Designing a minibinder for an Acetobacteraceae response regulatory protein

The target is a response regulatory domain-containing protein from Acetobacteraceae, and the sequence used here may be just one domain of it. The binding site spans helices and neighbouring loops and strands, with exposed hydrophobic side chains beside a cluster of acidic ones.

Target sequence: MTAGLQRPRSPQPEAVPGVVRPALQAAPSSPPPATPGKPAGEAGEEGWPEGSTVLVVEDDLLIRMNLAQMIEILGFSPAEAGRAEEALDWLRSNPAPALMLTDLSLPGMDGMALAVEARNIHPRLPVLLVTGHNEASVKVPPELRPGLGFLGKPFAMRQLEEAVRALWRQRVAQ

Starting binder, 66 residues: SRIKRLIKDLRPLMIEFLRQNGIPVDSIDEVEEVQKKYFEKRKGLDSKTIKYLNGQYQVALEELNQ

In silico complex, binder last:
Amino acid sequence: MTAGLQRPRSPQPEAVPGVVRPALQAAPSSPPPATPGKPAGEAGEEGWPEGSTVLVVEDDLLIRMNLAQMIEILGFSPAEAGRAEEALDWLRSNPAPALMLTDLSLPGMDGMALAVEARNIHPRLPVLLVTGHNEASVKVPPELRPGLGFLGKPFAMRQLEEAVRALWRQRVAQ
Amino acid sequence: SRIKRLIKDLRPLMIEFLRQNGIPVDSIDEVEEVQKKYFEKRKGLDSKTIKYLNGQYQVALEELNQ
């Protein structure tokens, strides 16, 4: 598990004299963004540090438990909210989580509206919207587009992992 | 394996849903048969919860066999 979260960096060019290349171009991982702005926790080339918090928002208890279990299996620390308002209260009271995973079809304030409000609290918060319909992803407010991902139900663990990794890559590229 | 852990974690959630809906579950190892009986017995019942849990279970089984 831990070895999978920390990928080795590409080796530096060896002993080829010339310019300052070795230090600046030493590894293709020279562009691996060290986590810009250094959020809490150590980010590796492959994702957030083990134990990073993911806020899971889902109104159904059993579904929320499954989402949290999957998040735990991937090495994160899940925080849970059963309603959008609860999620917002949590976001106001805590440092920014690594990402918020929310069902799109929440009663009351839906997951898209929640993402808008969550970004008012943590402007660069990555958000992963879980949806049963492709059409739900059509209407994205332009300000949400960076750091917003979609995951269609049902999904494999690999698909969840890939979606999270994609958000990580977008986060560090900004 | 992570997929085996996911399947192990899913089973009690599916059993709990069935129990909350008055469907007896005699054996945790036979969840697939109980799910079939539930689906046939409750044909037309559209529950967000069971659709999700059943869908995730089937996808996890498929992923395990890859």
């Amino acid at each position: 598990m831990t070895a999978g979260l920390q990928r080795p960096r590409s080796p530096q060019p060896e002993a080829v004299p010339g310019v300052v290349r070795p230090a600046l171009q030493a590894a293709p991982s020279s562009p691996p963004p060290a986590t810009p702005g250094k959020p809490a926790g150590e980010a590796g080339e492959e994702g957030w540090p083990e134990g990073s918090t993911v806020l899971v928002v889902e109104d159904d208890l059993l579904i929320r438990m499954n989402l949290a279990q999957m998040i735990e299996i991937l090495g994160f620390s899940p925080a849970e909210a059963g309603r959008a308002e609860e999620a917002l209260d949590w976001l106001r009271s805590n440092p920014a989580p690594a990402l918020m995973l929310t069902d799109l079809s929440l009663p009351g304030m839906d997951g898209m509206a929640l993402a808008v409000e969550a970004r008012n609290i943590h402007p660069r918060l990555p958000v992963l919207l879980v949806t049963g319909h492709n059409e739900a992803s059509v209407k994205v407010p332009p300000e949400l587009r960076p750091g917003l991902g979609f995951l269609g139900k049902p999904f494999a663990m690999r698909q969840l992992e890939e979606a999270v990794r994609a958000l990580w890559r977008q986060r560090v590229a900004q | 394996s992570r997929i085996k852990r996911l399947i192990k974690d899913l089973r009690p959630l599916m059993i709990e849903f069935l129990r909350q809906n008055g469907i007896p579950v005699d054996s945790i190892d036979e969840v697939e048969e109980v799910q079939k009986k539930y689906f046939e017995k409750r044909k037309g019942l559209d529950s967000k919860t069971i659709k999700y849990l059943n869908g995730q279970y089937q996808v996890a089984l498929e992923e395990l066999n890859q």

The binder's first helix lies along the target from L62 to I73 and also reaches target M157 and E161. Its third helix runs from the target's acidic E58, D59 and D60 to the stretch from K153 to R158. All structures and binding effects described here are computed, not measured. In each trial, a script applies one or more changes to the running best, which is initially the starting binder.

What happens with L13I, E16Q and K48F? Binder L13 rests on target M65 and N66, and binder E16 on target L62. Binder K48 forms salt bridges with target E58 and D59 and touches target I63.

Result: Predicted affinity decreases, and the changes are dropped. Binder I13 and Q16 keep the old contacts, with I13 adding target L62, but binder F48 finds no stable partner. The lost salt bridges are the likeliest cause, though K48F is not tested alone.

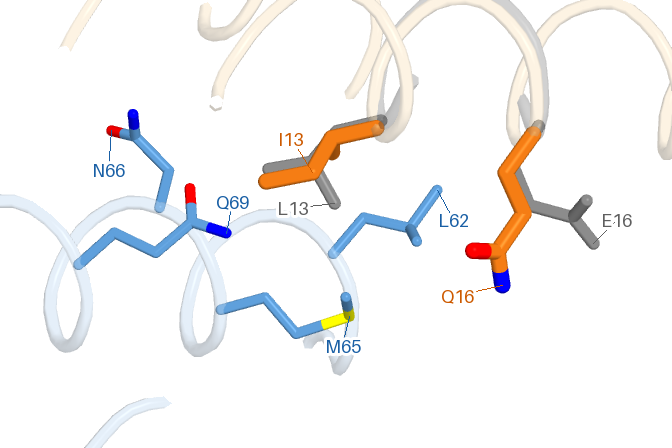
L13I and E16Q near target L62, M65, N66 and Q69, with old side chains gray, new ones orange and target residues blue. Only one of the repeated predictions is pictured each time, with dashes for its possible hydrogen bonds; only those that persist from model to model count as bonds in the text.

How do D9F and V59A fare? Binder D9 touches target Q69, while binder V59 sits against target P154, F155 and A156.

Result: The pair is inferior by the score and is discarded. Binder F9 adds target M65, but binder A59 only grazes target F155 and A156. Thinner packing against that loop may cost more than the ring gains, at least in this version of the binder.

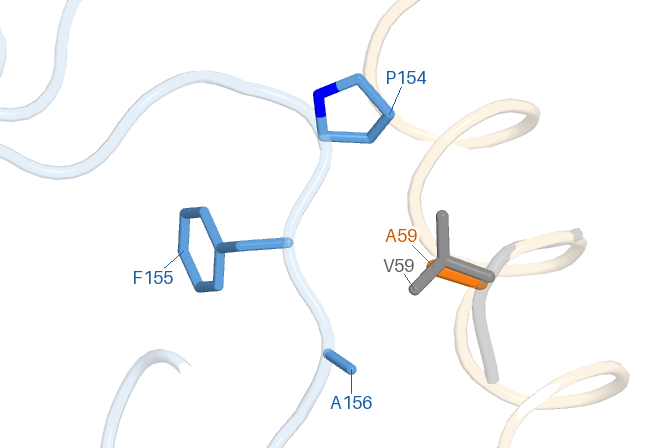
V59A beside target P154, F155 and A156.

What does P12K do alone? This proline lies in the binder's first helix and has no lasting contact with the target.

Result: The change is predicted to boost binding and joins the running best. The lysine makes no lasting contact either. Proline lacks the backbone hydrogen that a helix uses for hydrogen bonding, so replacing it may steady a helix that carries much of the interface.

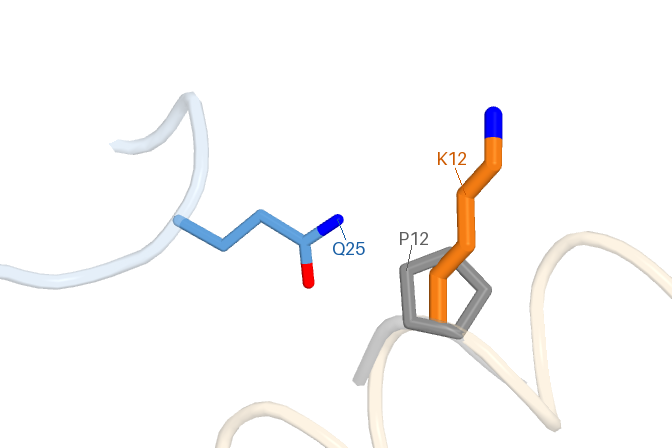
P12K and target Q25, with the old binder laid onto the new pose.

What about D9F with K36S? Binder D9 lies against target Q69, and K36, in the binder's second helix, is off the interface.

Result: Predicted affinity is about the same, so the running best stands. Binder F9 again reaches target M65 as well as Q69, while binder S36 stays out of contact. The extra packing brings no evident gain.

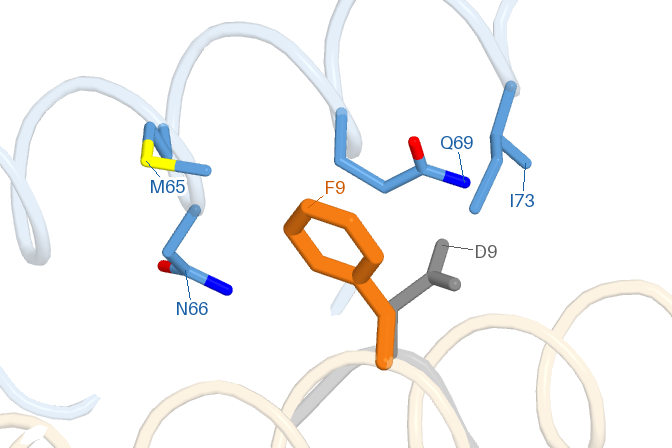
D9F among target M65, N66, Q69 and I73.

How does the binder respond to K8L, R11K and I15M? All three positions are in its first helix, and none engages the target consistently.

Result: This set is expected to enhance affinity and is carried forward. The new side chains also lack stable target contacts, so the interface does not explain the gain, and no single change can take the credit.

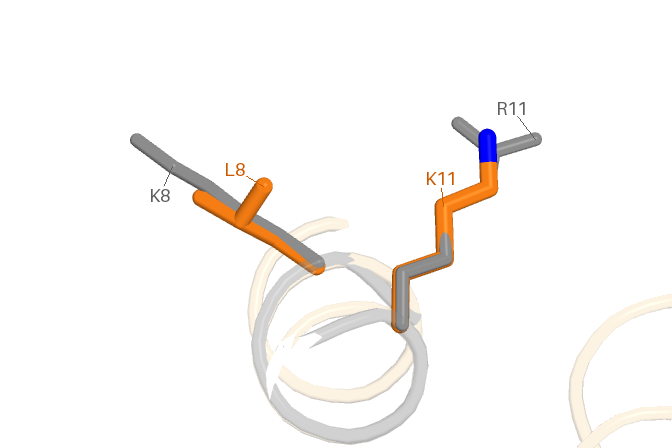
K8L and R11K, with no target residue close enough to draw.

What follows from R5H, Y52F and E63R? Binder R5 touches target I63's helix farther along, at I73. Binder Y52 nestles against target I63, N66 and K153 and hydrogen-bonds to N66. Binder E63 lies along target A156 to R158, hydrogen-bonding to the backbone of M157 and R158.

Result: Predicted affinity decreases sharply, and the set is rejected. Binder F52 keeps its packing but loses the bond to target N66, which binder Q56 picks up. Binder H5 and R63 disengage, and binder R2, I3 and V59 lose contact with target E161, M157 and F155, respectively. These widespread losses may add up, and their shares cannot be separated.

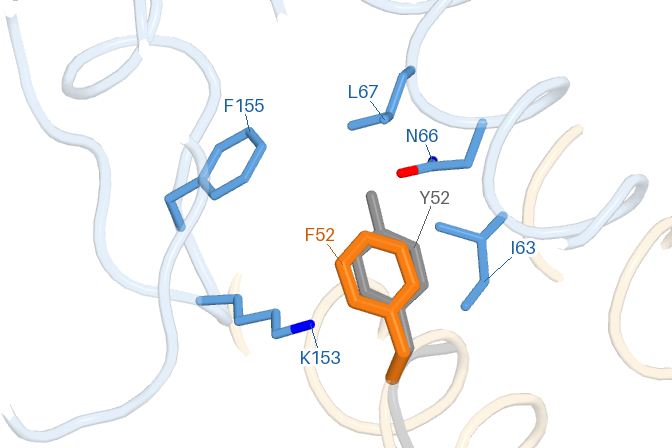
Y52F among target I63, N66, L67, K153 and F155.

What is the effect of L13M, Y52K and Q56L? Binder L13 meets target M65 and N66, and binder Y52 meets target I63, N66 and K153. Binder Q56 rests on target P154 and F155 and hydrogen-bonds to the latter's backbone.

Result: These changes are predicted to diminish binding greatly and are not kept. The binder can no longer be placed reliably, so its new contacts are unknown. One plausible cause is trading an aromatic ring for a positive charge beside target K153.

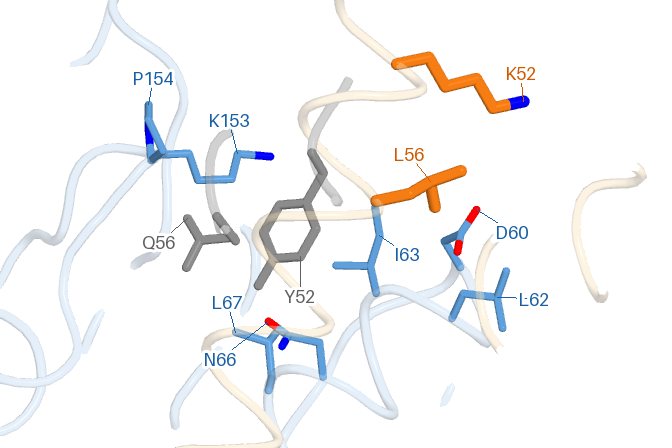
Y52K and Q56L laid onto the earlier design's pose, near target I63, N66, K153 and P154.

Where do D9H and E16Y lead? In the binder's first helix, these acidic residues touch target Q69 and L62, respectively.

Result: The variant is roughly level by the score and is set aside. Binder H9 adds a hydrogen bond to the backbone of target M65, and binder Y16 stays on target L62. Binder L6 loses target M157, which may offset the new bond.

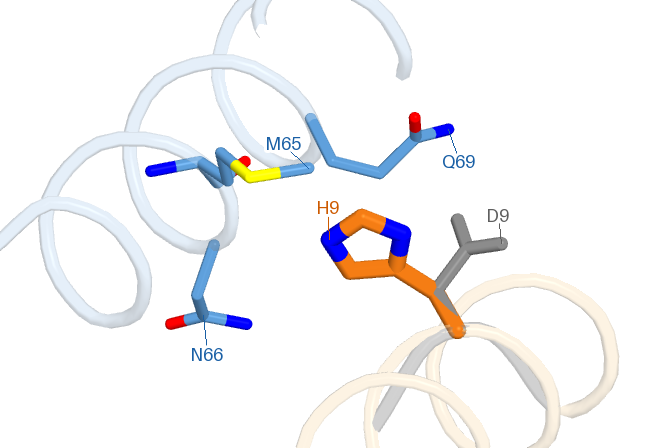
D9H near target M65, N66 and Q69, with the old binder laid onto the new pose.

What does Q56M do by itself? The binder's glutamine contacts target P154 and F155, with a hydrogen bond to the F155 backbone.

Result: Little change in affinity is expected, and the glutamine stays. Methionine gives up the hydrogen bond, keeps the loop contacts and reaches target M70. Added hydrophobic packing seems to compensate for the lost bond.

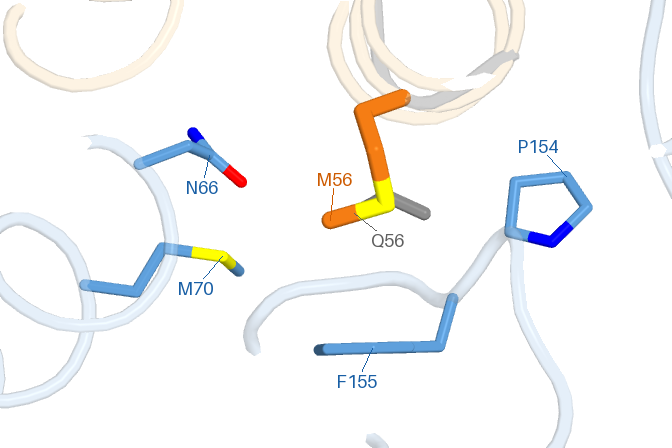
Q56M near target N66, M70, P154 and F155, with the old binder laid onto the new pose.

How does Y52E fare alone? The binder's tyrosine lies against target I63, N66 and K153 and hydrogen-bonds to N66.

Result: The change is expected to reduce affinity severely and is rejected. No trustworthy bound arrangement emerges. Glutamate could in principle pair with target K153, but charge apparently cannot replace the tyrosine's broad ring and hydroxyl. This time the loss can be traced to position 52 alone.

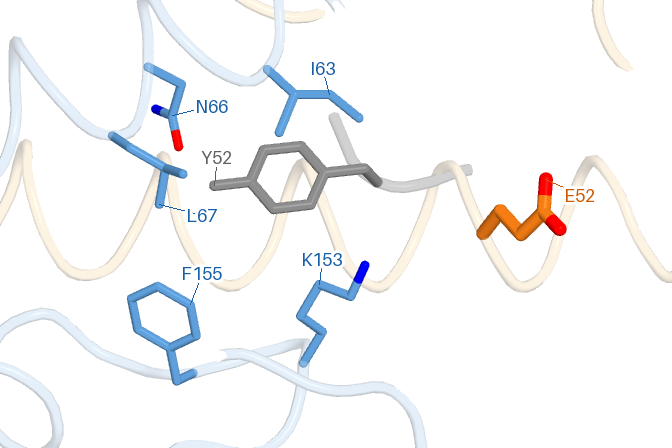
Y52E laid onto the earlier design's pose, among target I63, N66, L67, K153 and F155.

What do D9F and V59A do on the current running best? Binder D9 still touches target Q69, and binder V59 still covers target P154, F155 and A156.

Result: Predicted affinity hardly moves, and neither change is adopted. As before, binder F9 adds target M65 and binder A59 only brushes the loop. Binder L10 now gains target N66, while binder R5 loses target I73. The same pair is unfavorable on the starting binder, so the altered first helix may accommodate it differently.

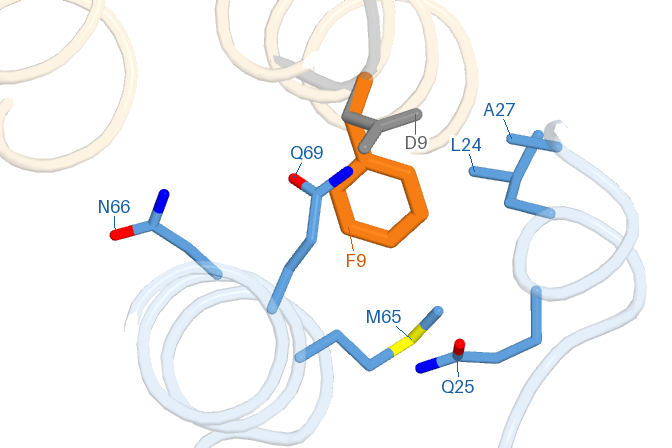
D9F near target L24, Q25, A27, M65, N66 and Q69, with the old binder laid onto the new pose.

What comes of Q35F and L45E? Q35 is in the binder's second helix and L45 in the following loop, both without persistent target contacts.

Result: The pair is superior by the score and enters the running best. Neither new residue engages the target, so direct contacts do not explain it. An effect on the binder's own fold is possible, from either change or both.

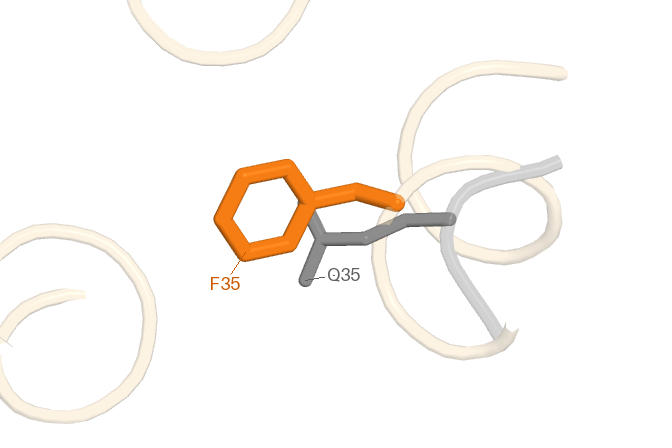
Q35F, with no target residue close enough to draw.

How about K48R with E63N? Binder K48 now forms salt bridges with target E58, D59 and D103 and touches target I63. Binder E63 contacts target A156 and M157 and bonds to the backbone of target M157 and R158.

Result: Binding is predicted to stay much the same, so the running best holds. Binder R48 preserves the salt bridges, though close to the like charge of target K153. Binder N63 merely skims target A156, and binder I3 and V59 lose target M157 and F155, respectively. The acidic cluster appears to accept either positive side chain.

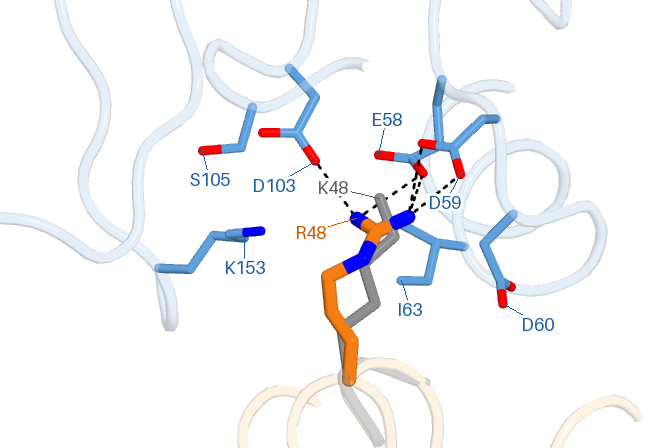
K48R near target E58, D59, D60, D103 and K153.

What happens with L6V, L13N and E63R? Binder L6 sits on target M70 and M157, and binder L13 on target M65 and N66. Binder E63 meets target A156 and M157 and bonds to the target backbone at M157 and R158.

Result: The variant is comparable by the score and is not retained. Binder V6 keeps only target M157, binder R63 touches only target A156, and binder N13 hydrogen-bonds to target N66 and Q69. Binder R2 replaces I3 against target M157, and binder V59 loses target F155. The new bonds may balance the losses. Since E63R is tolerated here, it may not by itself explain the steep drop seen with R5H and Y52F.

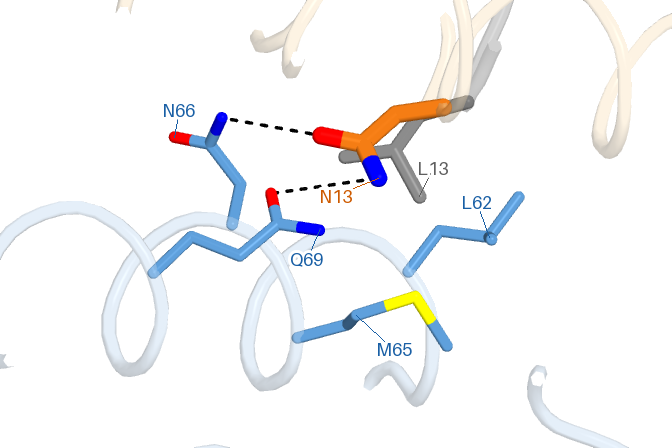
L13N among target L62, M65, N66 and Q69.

What does I28L do? This isoleucine in the binder's second helix has no regular partner on the target.

Result: Predicted affinity is essentially unchanged, and the isoleucine remains. Leucine also stays off the interface, and the swap is probably too conservative to matter.

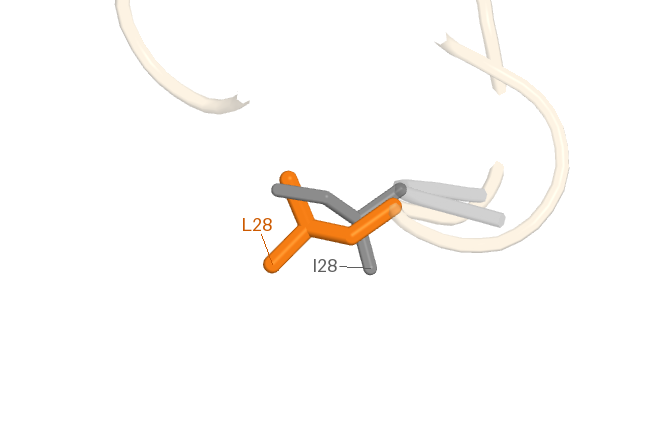
I28L, with no target residue close enough to draw.

What is the effect of E16T? The binder's glutamate leans on target L62.

Result: No clear shift in affinity is expected, and the change is left out. Threonine touches the same leucine, as glutamine and tyrosine do, which suggests that this contact needs no particular chemistry.

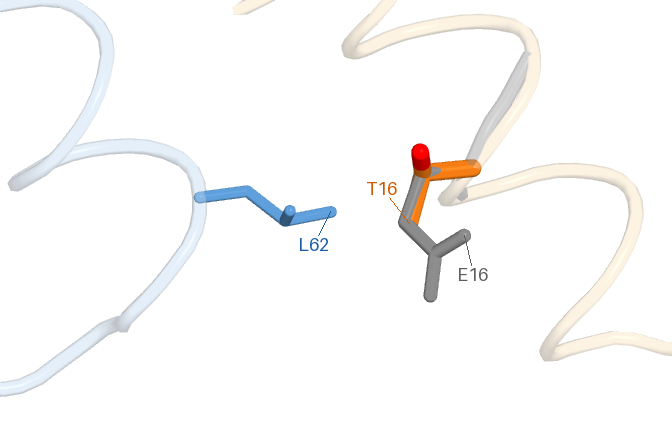
E16T beside target L62.

How do Q20I and T49R fare? Binder Q20 just brushes target L62, while binder T49 contacts target D60 and L62 and hydrogen-bonds to D60.

Result: The pair roughly ties with the running best by the score and is passed over. Binder I20 remains marginal, binder R49 keeps the packing and forms a salt bridge with target D60, and binder L10 gains target N66. The salt bridge may be worth little more than the hydrogen bond it replaces.

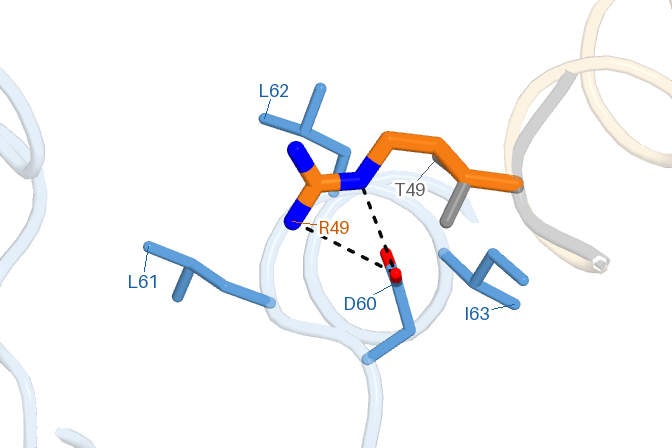
T49R near target D60, L61, L62 and I63.

What about R2M, F17N and T49S? Binder R2 touches target I73 and forms a salt bridge with target E161. Binder F17 rests on target L62, and binder T49 touches that leucine and bonds to target D60.

Result: Predicted binding is about even, and the running best is unchanged. Binder M2 keeps target I73 and trades the salt bridge for target M157. Binder N17 still meets target L62, while binder S49 only grazes target D60 and I63. New hydrophobic contact may make up for the lost polar ones.

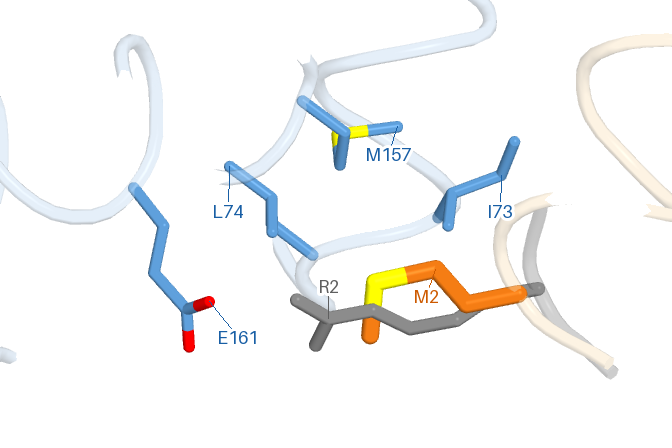
R2M near target I73, L74, M157 and E161.

The overall best design carries K8L, R11K, P12K, I15M, Q35F and L45E. It is far superior to the start by the score, and its interface is predicted with confidence.

Final binder: SRIKRLILDLKKLMMEFLRQNGIPVDSIDEVEEVFKKYFEKRKGEDSKTIKYLNGQYQVALEELNQ

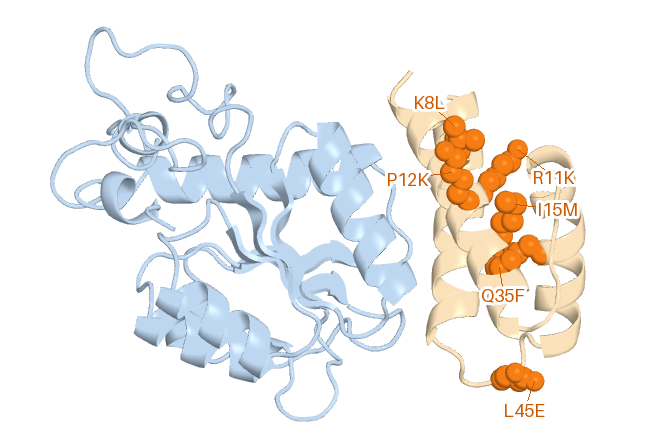
The whole final complex, with the target pale blue, the binder pale orange and side chains that differ from the start as orange spheres.

The predictions favor a binder that presents its first and third helices to this site. None of the retained changes contacts the target steadily, so the gains may come from better support for the existing interface. Replacing the proline in the first helix is the only gain traced to a single change.

On the first helix, the favored design sets R2, I3, R5 and L6 against the hydrophobic patch of target M70, I73 and M157. Binder D9, L13, E16 and F17 cover target L62, M65, N66 and Q69. Many of these binder positions accept other side chains, and added contacts there bring no clear predicted gain.

On the third helix, the predictions most clearly favor tyrosine at binder position 52, packed against target I63 and K153 and bonded to target N66. They also favor lysine or arginine at binder position 48, facing target E58, D59 and D103. Binder position 49 can meet target D60 with threonine or arginine, and position 56 can meet the target loop with glutamine or methionine. Binder V59 and E63 extend that coverage, although some combinations tolerate their replacement. The main things to avoid are a charged residue in place of binder Y52 and a proline at position 12. With less certainty, because they are tested only alongside other changes, the predictions also argue against removing the hydroxyl of binder Y52 or the positive charge at position 48.